The target is the ComN-like post-transcriptional regulator from Paenibacillaceae.

Target sequence: MAEEQIPVEEDDYEEDQARNDEEWDEAYMSRVIEELCISKAEEFRLLGYEQVTGADVWQCVSEPYIKTGMPRLHRIVNDILTLKITKFMNQMTLNAYKGIEF

Starting nanobody, numbered sequentially: QVQLVESGGGLVQAGGSLRLSCAASGRTWIINTMGWFRRAPGKEREFVATIRRIDGNTFYTDSVKGRFTISRDHAKNTVSLQMNSLRPEDTAVYYCAAGRGARATPDEGLYDYWGQGTRVTVSA

A model of the two together, with the target as the first chain:
């Protein structure tokens, strides 16, 4: 559907919600997410947290998306780039408890 | 939400090779880890290999190290298991598994999505 109903297409701008039906190239999004998560993990590693991986970063960043749905790429990018070490470490602690069944 | 479909199973002679593939579809962005488990006749399902989606790091059970290689295809949400130097004791149903967790562990409890399995038979 190559429709040009553009004037209402702020939804086509990068800020649209995940409810938009536009087909995203999952491979492209996946590569962007991977590269940024790896880079953020390196940032945390340089701060002394040697065991942090890109997968840990993605698990942390994507946790809210389970409930709200996947946002548009620009929001994901922002969430990765602004992730603070203190928020990350708190989330890692919570994930450890969820992995240990009581 | 996530479906996993295995392919590539079959019958092969000892010493031979086989490549399994697993295609993920649906909400694949929630997957951090994909891997392979197997169940031999009369045995419990056991871990074989896992790969992290983000950094491609891999982990293998000892009995397959050096013979099996797990790999991923970024463009297609596909994970493959190249199995070389196959032995009769590799005969099993091989299951693709995927999980949200970032831990590359043999614990099957950390994998939320499972395929239906593909049969591999290695004849002497």

All structures and binding outcomes here are computed predictions, not experimental measurements.

## Mutant 1

What happens when the binder's CDR1 receives Trp29Tyr?

Predicted affinity decreases, and the starting design remains the reference. Trp29 lies against target Tyr65 and Met70 and makes a backbone hydrogen bond to target Trp58. The smaller, more polar tyrosine may cover this patch less well, but the mutant cannot be placed reliably enough to tell.

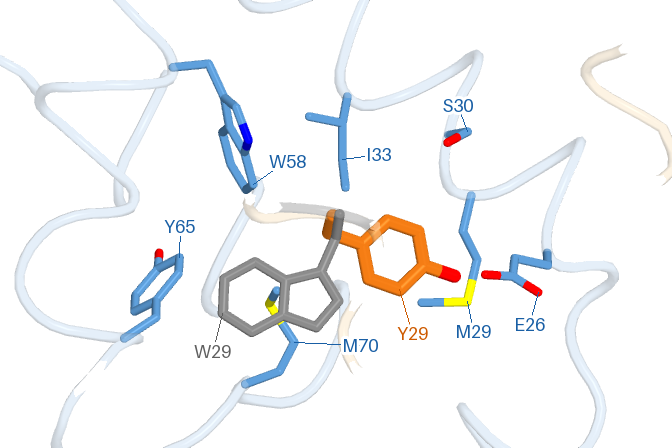
Trp29Tyr near target Trp58, Tyr65 and Met70, with the old side chain gray, the new one orange and target residues blue. Dashes in these pictures mark polar contacts in a single prediction; the discussion ignores those that don't recur across predictions.

## Mutant 2

How do Thr33Val in CDR1 and Ala104Leu in CDR3 fare together?

The modelled interface improves, making this the new reference. Neither position had a lasting target contact, and now Leu104 only grazes target Phe102. Elsewhere, binder Arg27 gains a hydrogen bond to the backbone of target Ile66 and binder Arg52 meets target Ala55, while binder Arg53 loses its hydrogen bond to target Ser30. The more hydrophobic side chains may act indirectly by settling the loops, though neither can be credited alone.

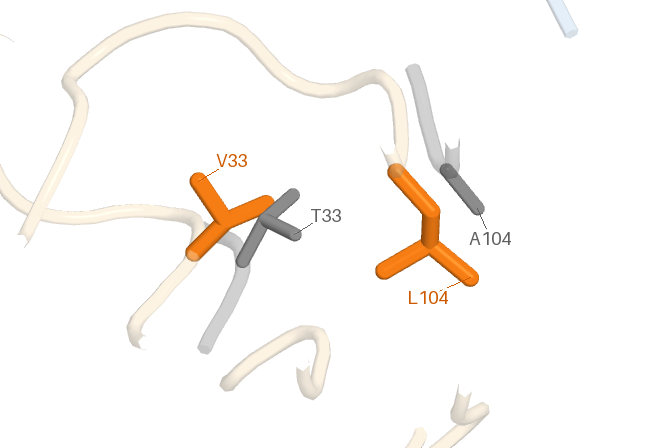
Ala104Leu and Thr33Val, with no target residue near enough to draw.

## Mutant 3

What do two aromatic substitutions, Asp55Phe in CDR2 and Arg103Tyr in CDR3, do?

Predicted affinity is about the same, so the reference stands. The binder adopts a different pose. Its Asp55 only brushed target Thr53, whereas Phe55 rests on a patch including target Cys37, Ile38 and Trp58. Position 103 gives up contacts that include a salt bridge to target Asp56, and instead meets target Gln59, Glu63 and Ile66. Gains and losses may cancel.

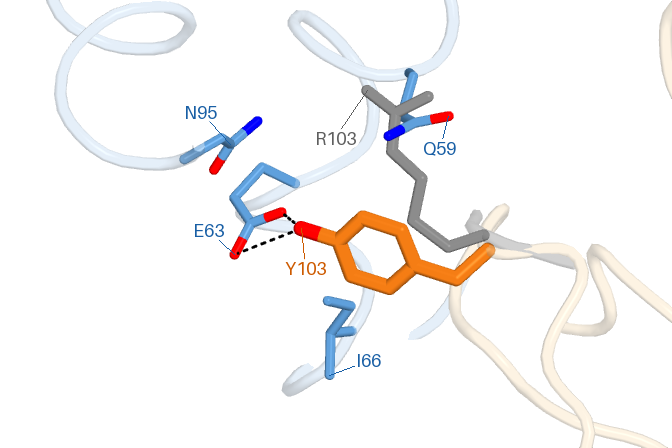
Arg103Tyr near target Gln59, Glu63 and Ile66, with the old binder overlaid on the new pose.

## Mutant 4

How does the design respond to Arg100Lys and Leu104Pro in CDR3?

The modelled interface deteriorates, and both are dropped. Arg100 lightly touches target Gln59 and Ile66, but the shorter lysine reaches only Gln59. Proline loses the faint contact with target Phe102. These losses are small, so proline's constraint on the loop backbone may also matter.

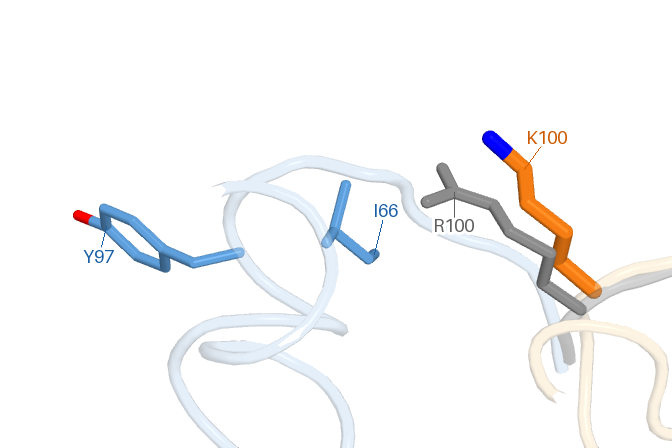
Arg100Lys with target Ile66 and Tyr97.

## Mutant 5

What follows from Arg53Leu and Asn57Asp in CDR2?

Predicted affinity decreases sharply, leaving the reference in place. Arg53 skims target Ser30, Glu34 and Trp58, while Asn57 has no stable partner. Making the loop more negative near target Glu34 could be unfavorable, but the mutant's pose is too uncertain to confirm this.

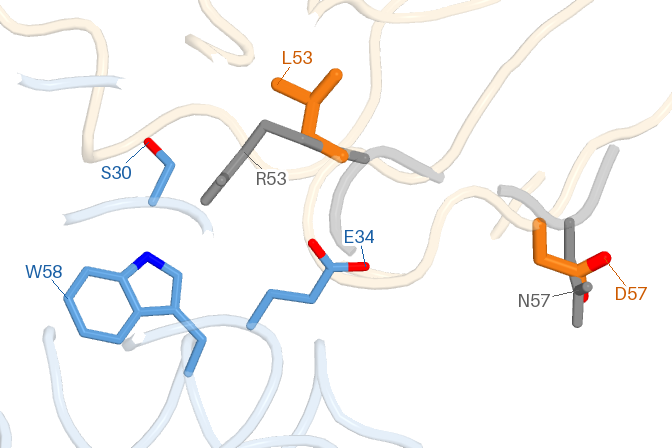
Arg53Leu and Asn57Asp with target Ser30, Glu34 and Trp58.

## Mutant 6

What is the effect of Gly101Ile and Asp107Asn in CDR3?

The pair lowers predicted affinity and is discarded. Position 101 trades a light touch on target Gln59 for packing against target Ile100, and position 107 holds no contact in either form. The contacts do not explain the decline, though a branched residue replacing glycine might strain the loop.

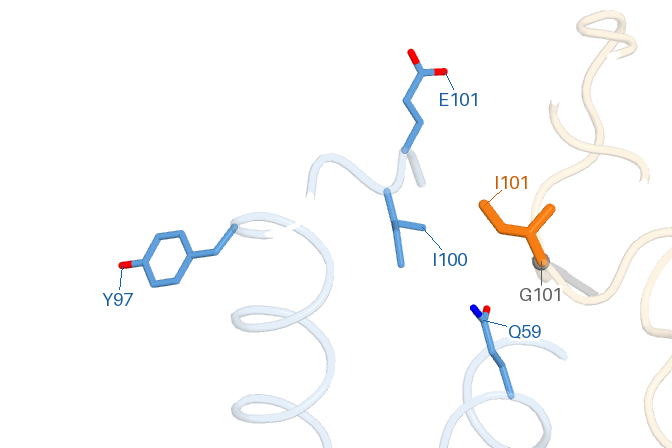
Gly101Ile with target Gln59, Tyr97, Ile100 and Glu101.

## Mutant 7

What if Trp29Tyr is paired with Arg103Lys in CDR3?

The modelled interface deteriorates severely, and neither is kept. Tyr29 retains the backbone hydrogen bond and the contact with target Met70, but loses target Tyr65 and Ile66. Arg103 forms a salt bridge with target Asp56, bonds to the backbone of target Gln51 and leans on target Ile100 and Glu101. Lysine keeps none of these, perhaps because it lacks arginine's broad array of hydrogen-bond donors. Both substitutions may contribute.

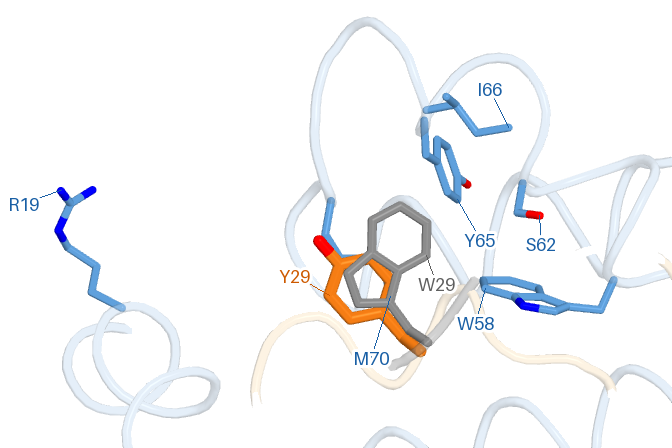
Trp29Tyr among target Trp58, Ser62, Tyr65, Ile66 and Met70.

## Mutant 8

Where do Gly26Glu in CDR1 and Thr105Val in CDR3 leave the design?

Predicted affinity hardly moves, and the reference is retained. Position 26 engages the target in neither form. Thr105 sits against target Phe102, whereas the similarly sized valine just reaches target Glu101, suggesting that this packing contributes little.

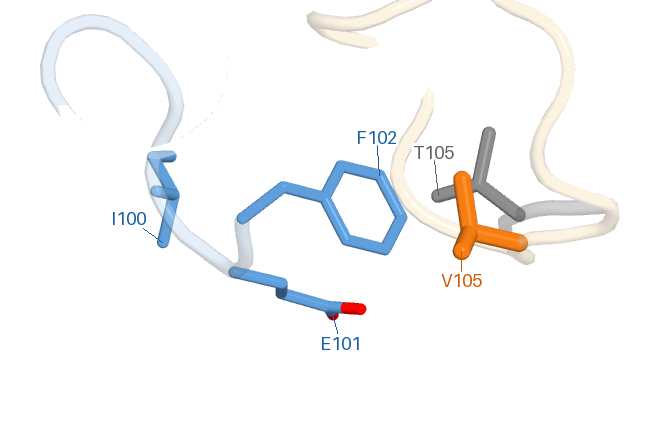
Thr105Val beside target Ile100, Glu101 and Phe102.

## Mutant 9

How do Trp29Asn in CDR1 and Ile54His in CDR2 affect the complex?

A large decrease in predicted affinity rules the pair out. In the reference, Trp29 covers target Tyr65, Ile66 and Met70, while Ile54 nestles among target Glu34, Ile38, Gly54, Ala55 and Trp58. Polar replacements probably suit these largely nonpolar contacts poorly, although the mutant yields no dependable pose and the two effects cannot be separated.

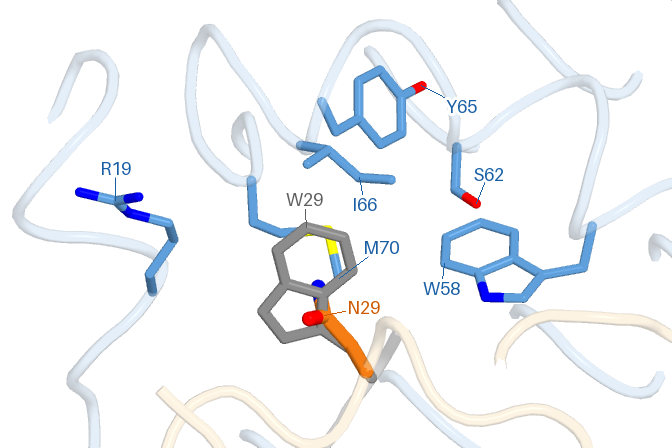
Trp29Asn overlaid on the earlier design's pose, near target Trp58, Tyr65, Ile66 and Met70.

## Mutant 10

What does Asp55Glu in CDR2 do on its own?

Predicted affinity increases, and this mutant becomes the reference. Binder Asp55 scarcely reaches target Thr53. Glu55 packs against target Thr53 and Gly54 and hydrogen-bonds to the backbone of target Gly54 and Ala55. The extra methylene probably brings the carboxylate to the start of a helix, where exposed backbone NH groups welcome an acceptor. Meanwhile, binder Leu110 picks up target Lys98, and binder Ile54 loses target Ala55.

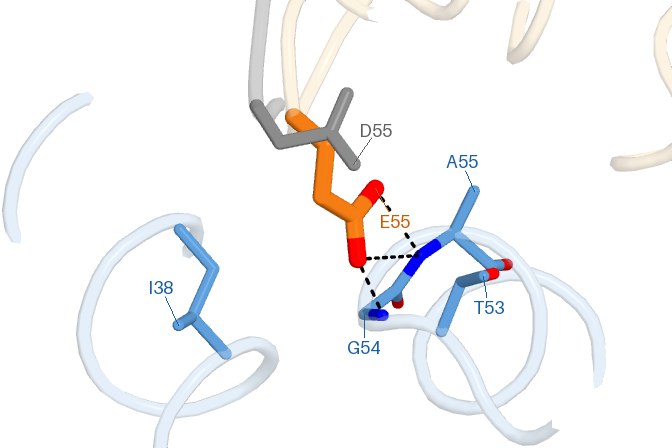
Asp55Glu with target Ile38, Thr53, Gly54 and Ala55.

## Mutant 11

What comes of combining Arg100Lys with Gly101Asn in CDR3?

The modelled interface is about as good as before, so neither is adopted. Both positions keep their marginal contacts with target Gln59, and position 100 with target Ile66, although binder Arg27 loses a hydrogen bond to the backbone of target Tyr65. Tolerance of lysine here suggests that proline was the larger problem in mutant 4.

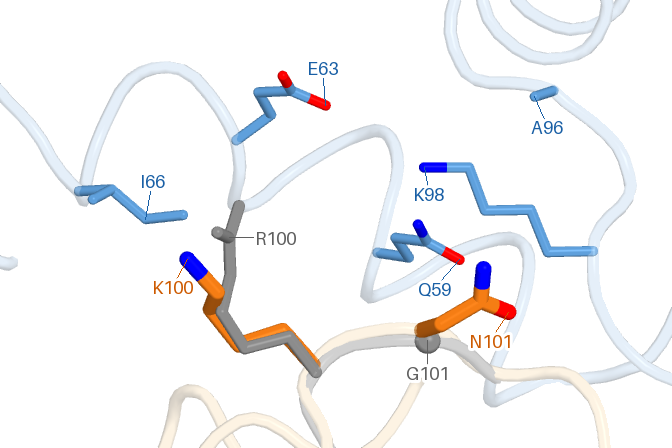
Arg100Lys and Gly101Asn near target Gln59, Glu63 and Ile66.

## Mutant 12

How does Trp29Leu in CDR1 fare alongside Thr105Glu in CDR3?

Predicted affinity stays roughly level, and the reference holds. Leu29 keeps the backbone hydrogen bond to target Trp58 and the contact with target Met70, but turns from target Ser62, Tyr65 and Ile66 toward Glu26, Met29, Ser30 and Ile33. Position 105 loses a slight contact with target Ile100. Binder Asn32 and Arg53 gain hydrogen bonds, while binder Arg103 loses its salt bridge. The new contacts appear to compensate for those lost.

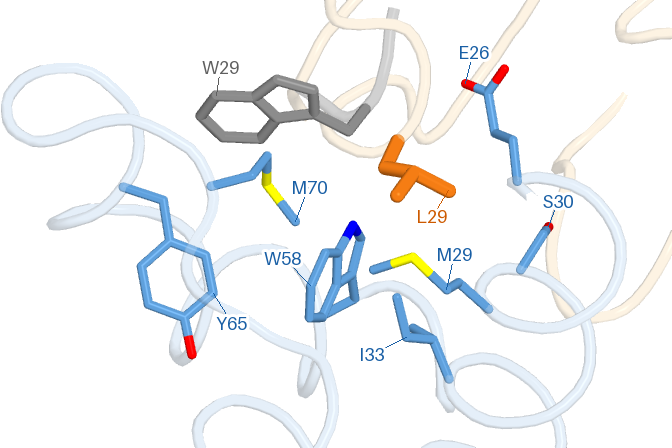
Trp29Leu with target Met29, Ile33, Trp58, Tyr65 and Met70.

## Mutant 13

What results from Asn57Asp in CDR2 with Gly99Ala in CDR3?

The modelled interface improves, and both substitutions enter the reference. Neither position has a persistent target contact before or after. Binder Ile54 regains target Ala55 and binder Leu110 loses target Lys98, which does not clearly explain the gain. Alanine might stiffen CDR3, but its effect is not isolated. The result also points to Arg53Leu as the likelier liability in mutant 5.

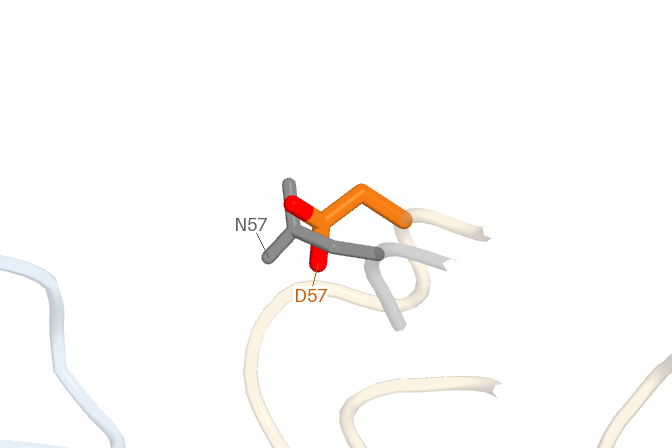
Asn57Asp, with no target residue within drawing range.

## Mutant 14

What happens with Glu55Leu in CDR2 and Gly101Tyr in CDR3?

Predicted affinity falls steeply, so the reference is unchanged. Leucine's side chain cannot make Glu55's hydrogen bonds to the target backbone, and tyrosine adds bulk where Gly101 just meets target Gln59. Either could be responsible, and there is no trustworthy pose to distinguish them.

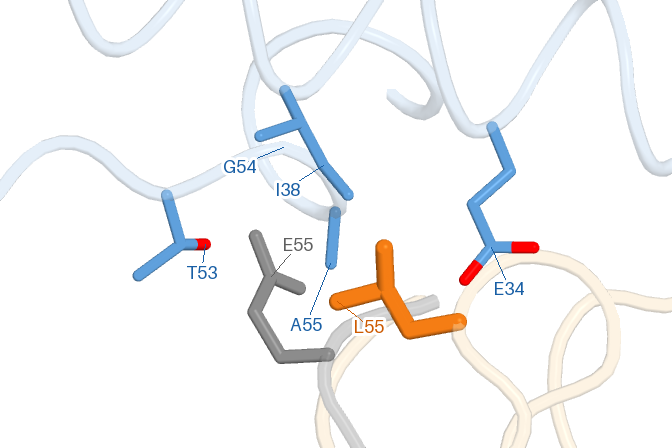
Glu55Leu near target Thr53, Gly54 and Ala55.

## Mutant 15

How do Gly26Leu in CDR1 and Leu110Gln in CDR3 compare with the reference?

There is little change in predicted affinity, and neither is carried forward. Position 26 again finds no partner, and position 110 loses a glancing contact with target Gly99. Binder Arg27 and Trp29 stop packing against target Ile66, and binder Ile54 against target Ala55, apparently at little cost.

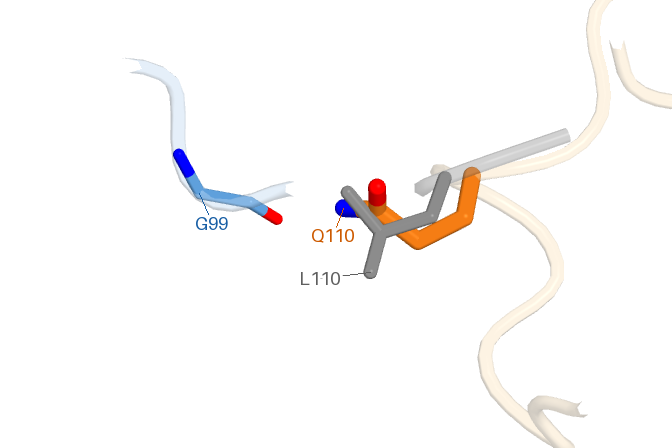
Leu110Gln beside target Gly99.

## Mutant 16

What does Glu55Asp do now that the binder carries Asp57 and Ala99?

The modelled interface deteriorates greatly, so Glu55 stays. Aspartate loses the hydrogen bonds to target Gly54 and Ala55 and only brushes target Thr53. Binder Arg103 also loses its bond to the backbone of target Gln51. Since the charge is unchanged, this single substitution supports the inference from mutant 10 that reach matters here.

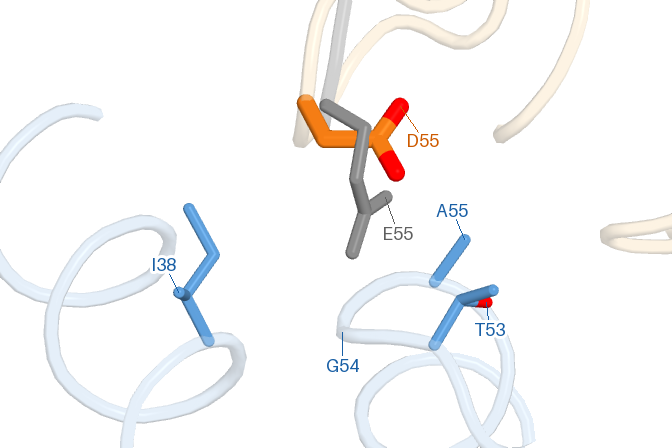
Glu55Asp with target Ile38, Thr53, Gly54 and Ala55.

## What the target favors

The best design overall is mutant 13, which carries Thr33Val, Asp55Glu, Asn57Asp, Gly99Ala and Ala104Leu. Its predicted affinity is far above that of the start, and its interface is modelled with confidence.

Final sequence: QVQLVESGGGLVQAGGSLRLSCAASGRTWIINVMGWFRRAPGKEREFVATIRRIEGDTFYTDSVKGRFTISRDHAKNTVSLQMNSLRPEDTAVYYCAAARGARLTPDEGLYDYWGQGTRVTVSA

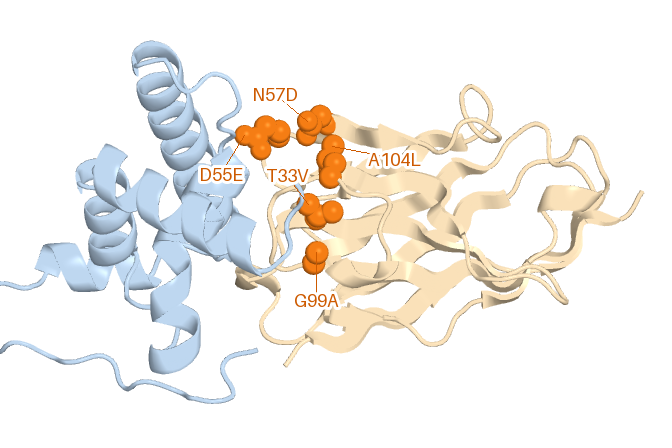
The final complex, with the target pale blue, the binder pale orange and side chains that differ from the start as orange spheres.

The predictions most clearly favor glutamate at binder position 55, long enough to bond with the backbone of target Gly54 and Ala55. Phenylalanine there only matches aspartate, in a different pose and alongside Arg103Tyr.

They also favor hydrophobic side chains at binder positions 29 and 54, with Trp29 against target Tyr65, Ile66 and Met70, and Ile54 against target Ile38 and Trp58. Leucine at 29 is tolerated in the one pairing tried. Binder Arg103 suits target Asp56 and Gln51, though its salt bridge can be lost when other contacts form. Hydrogen bonds from binder Arg27, His74 and Ala102 to target Ile66, Glu34 and Gln59, respectively, round out the interface. The binder pairs Val33 with Leu104 and Asp57 with Ala99 are worth keeping despite little direct contact.

The predictions argue against shortening binder Glu55 or placing tyrosine at 29. On the weaker evidence of paired substitutions, they also disfavor polar residues at 29 and 54 together, leucine at 53 or 55, lysine at 103, bulky side chains at 101 and proline at 104.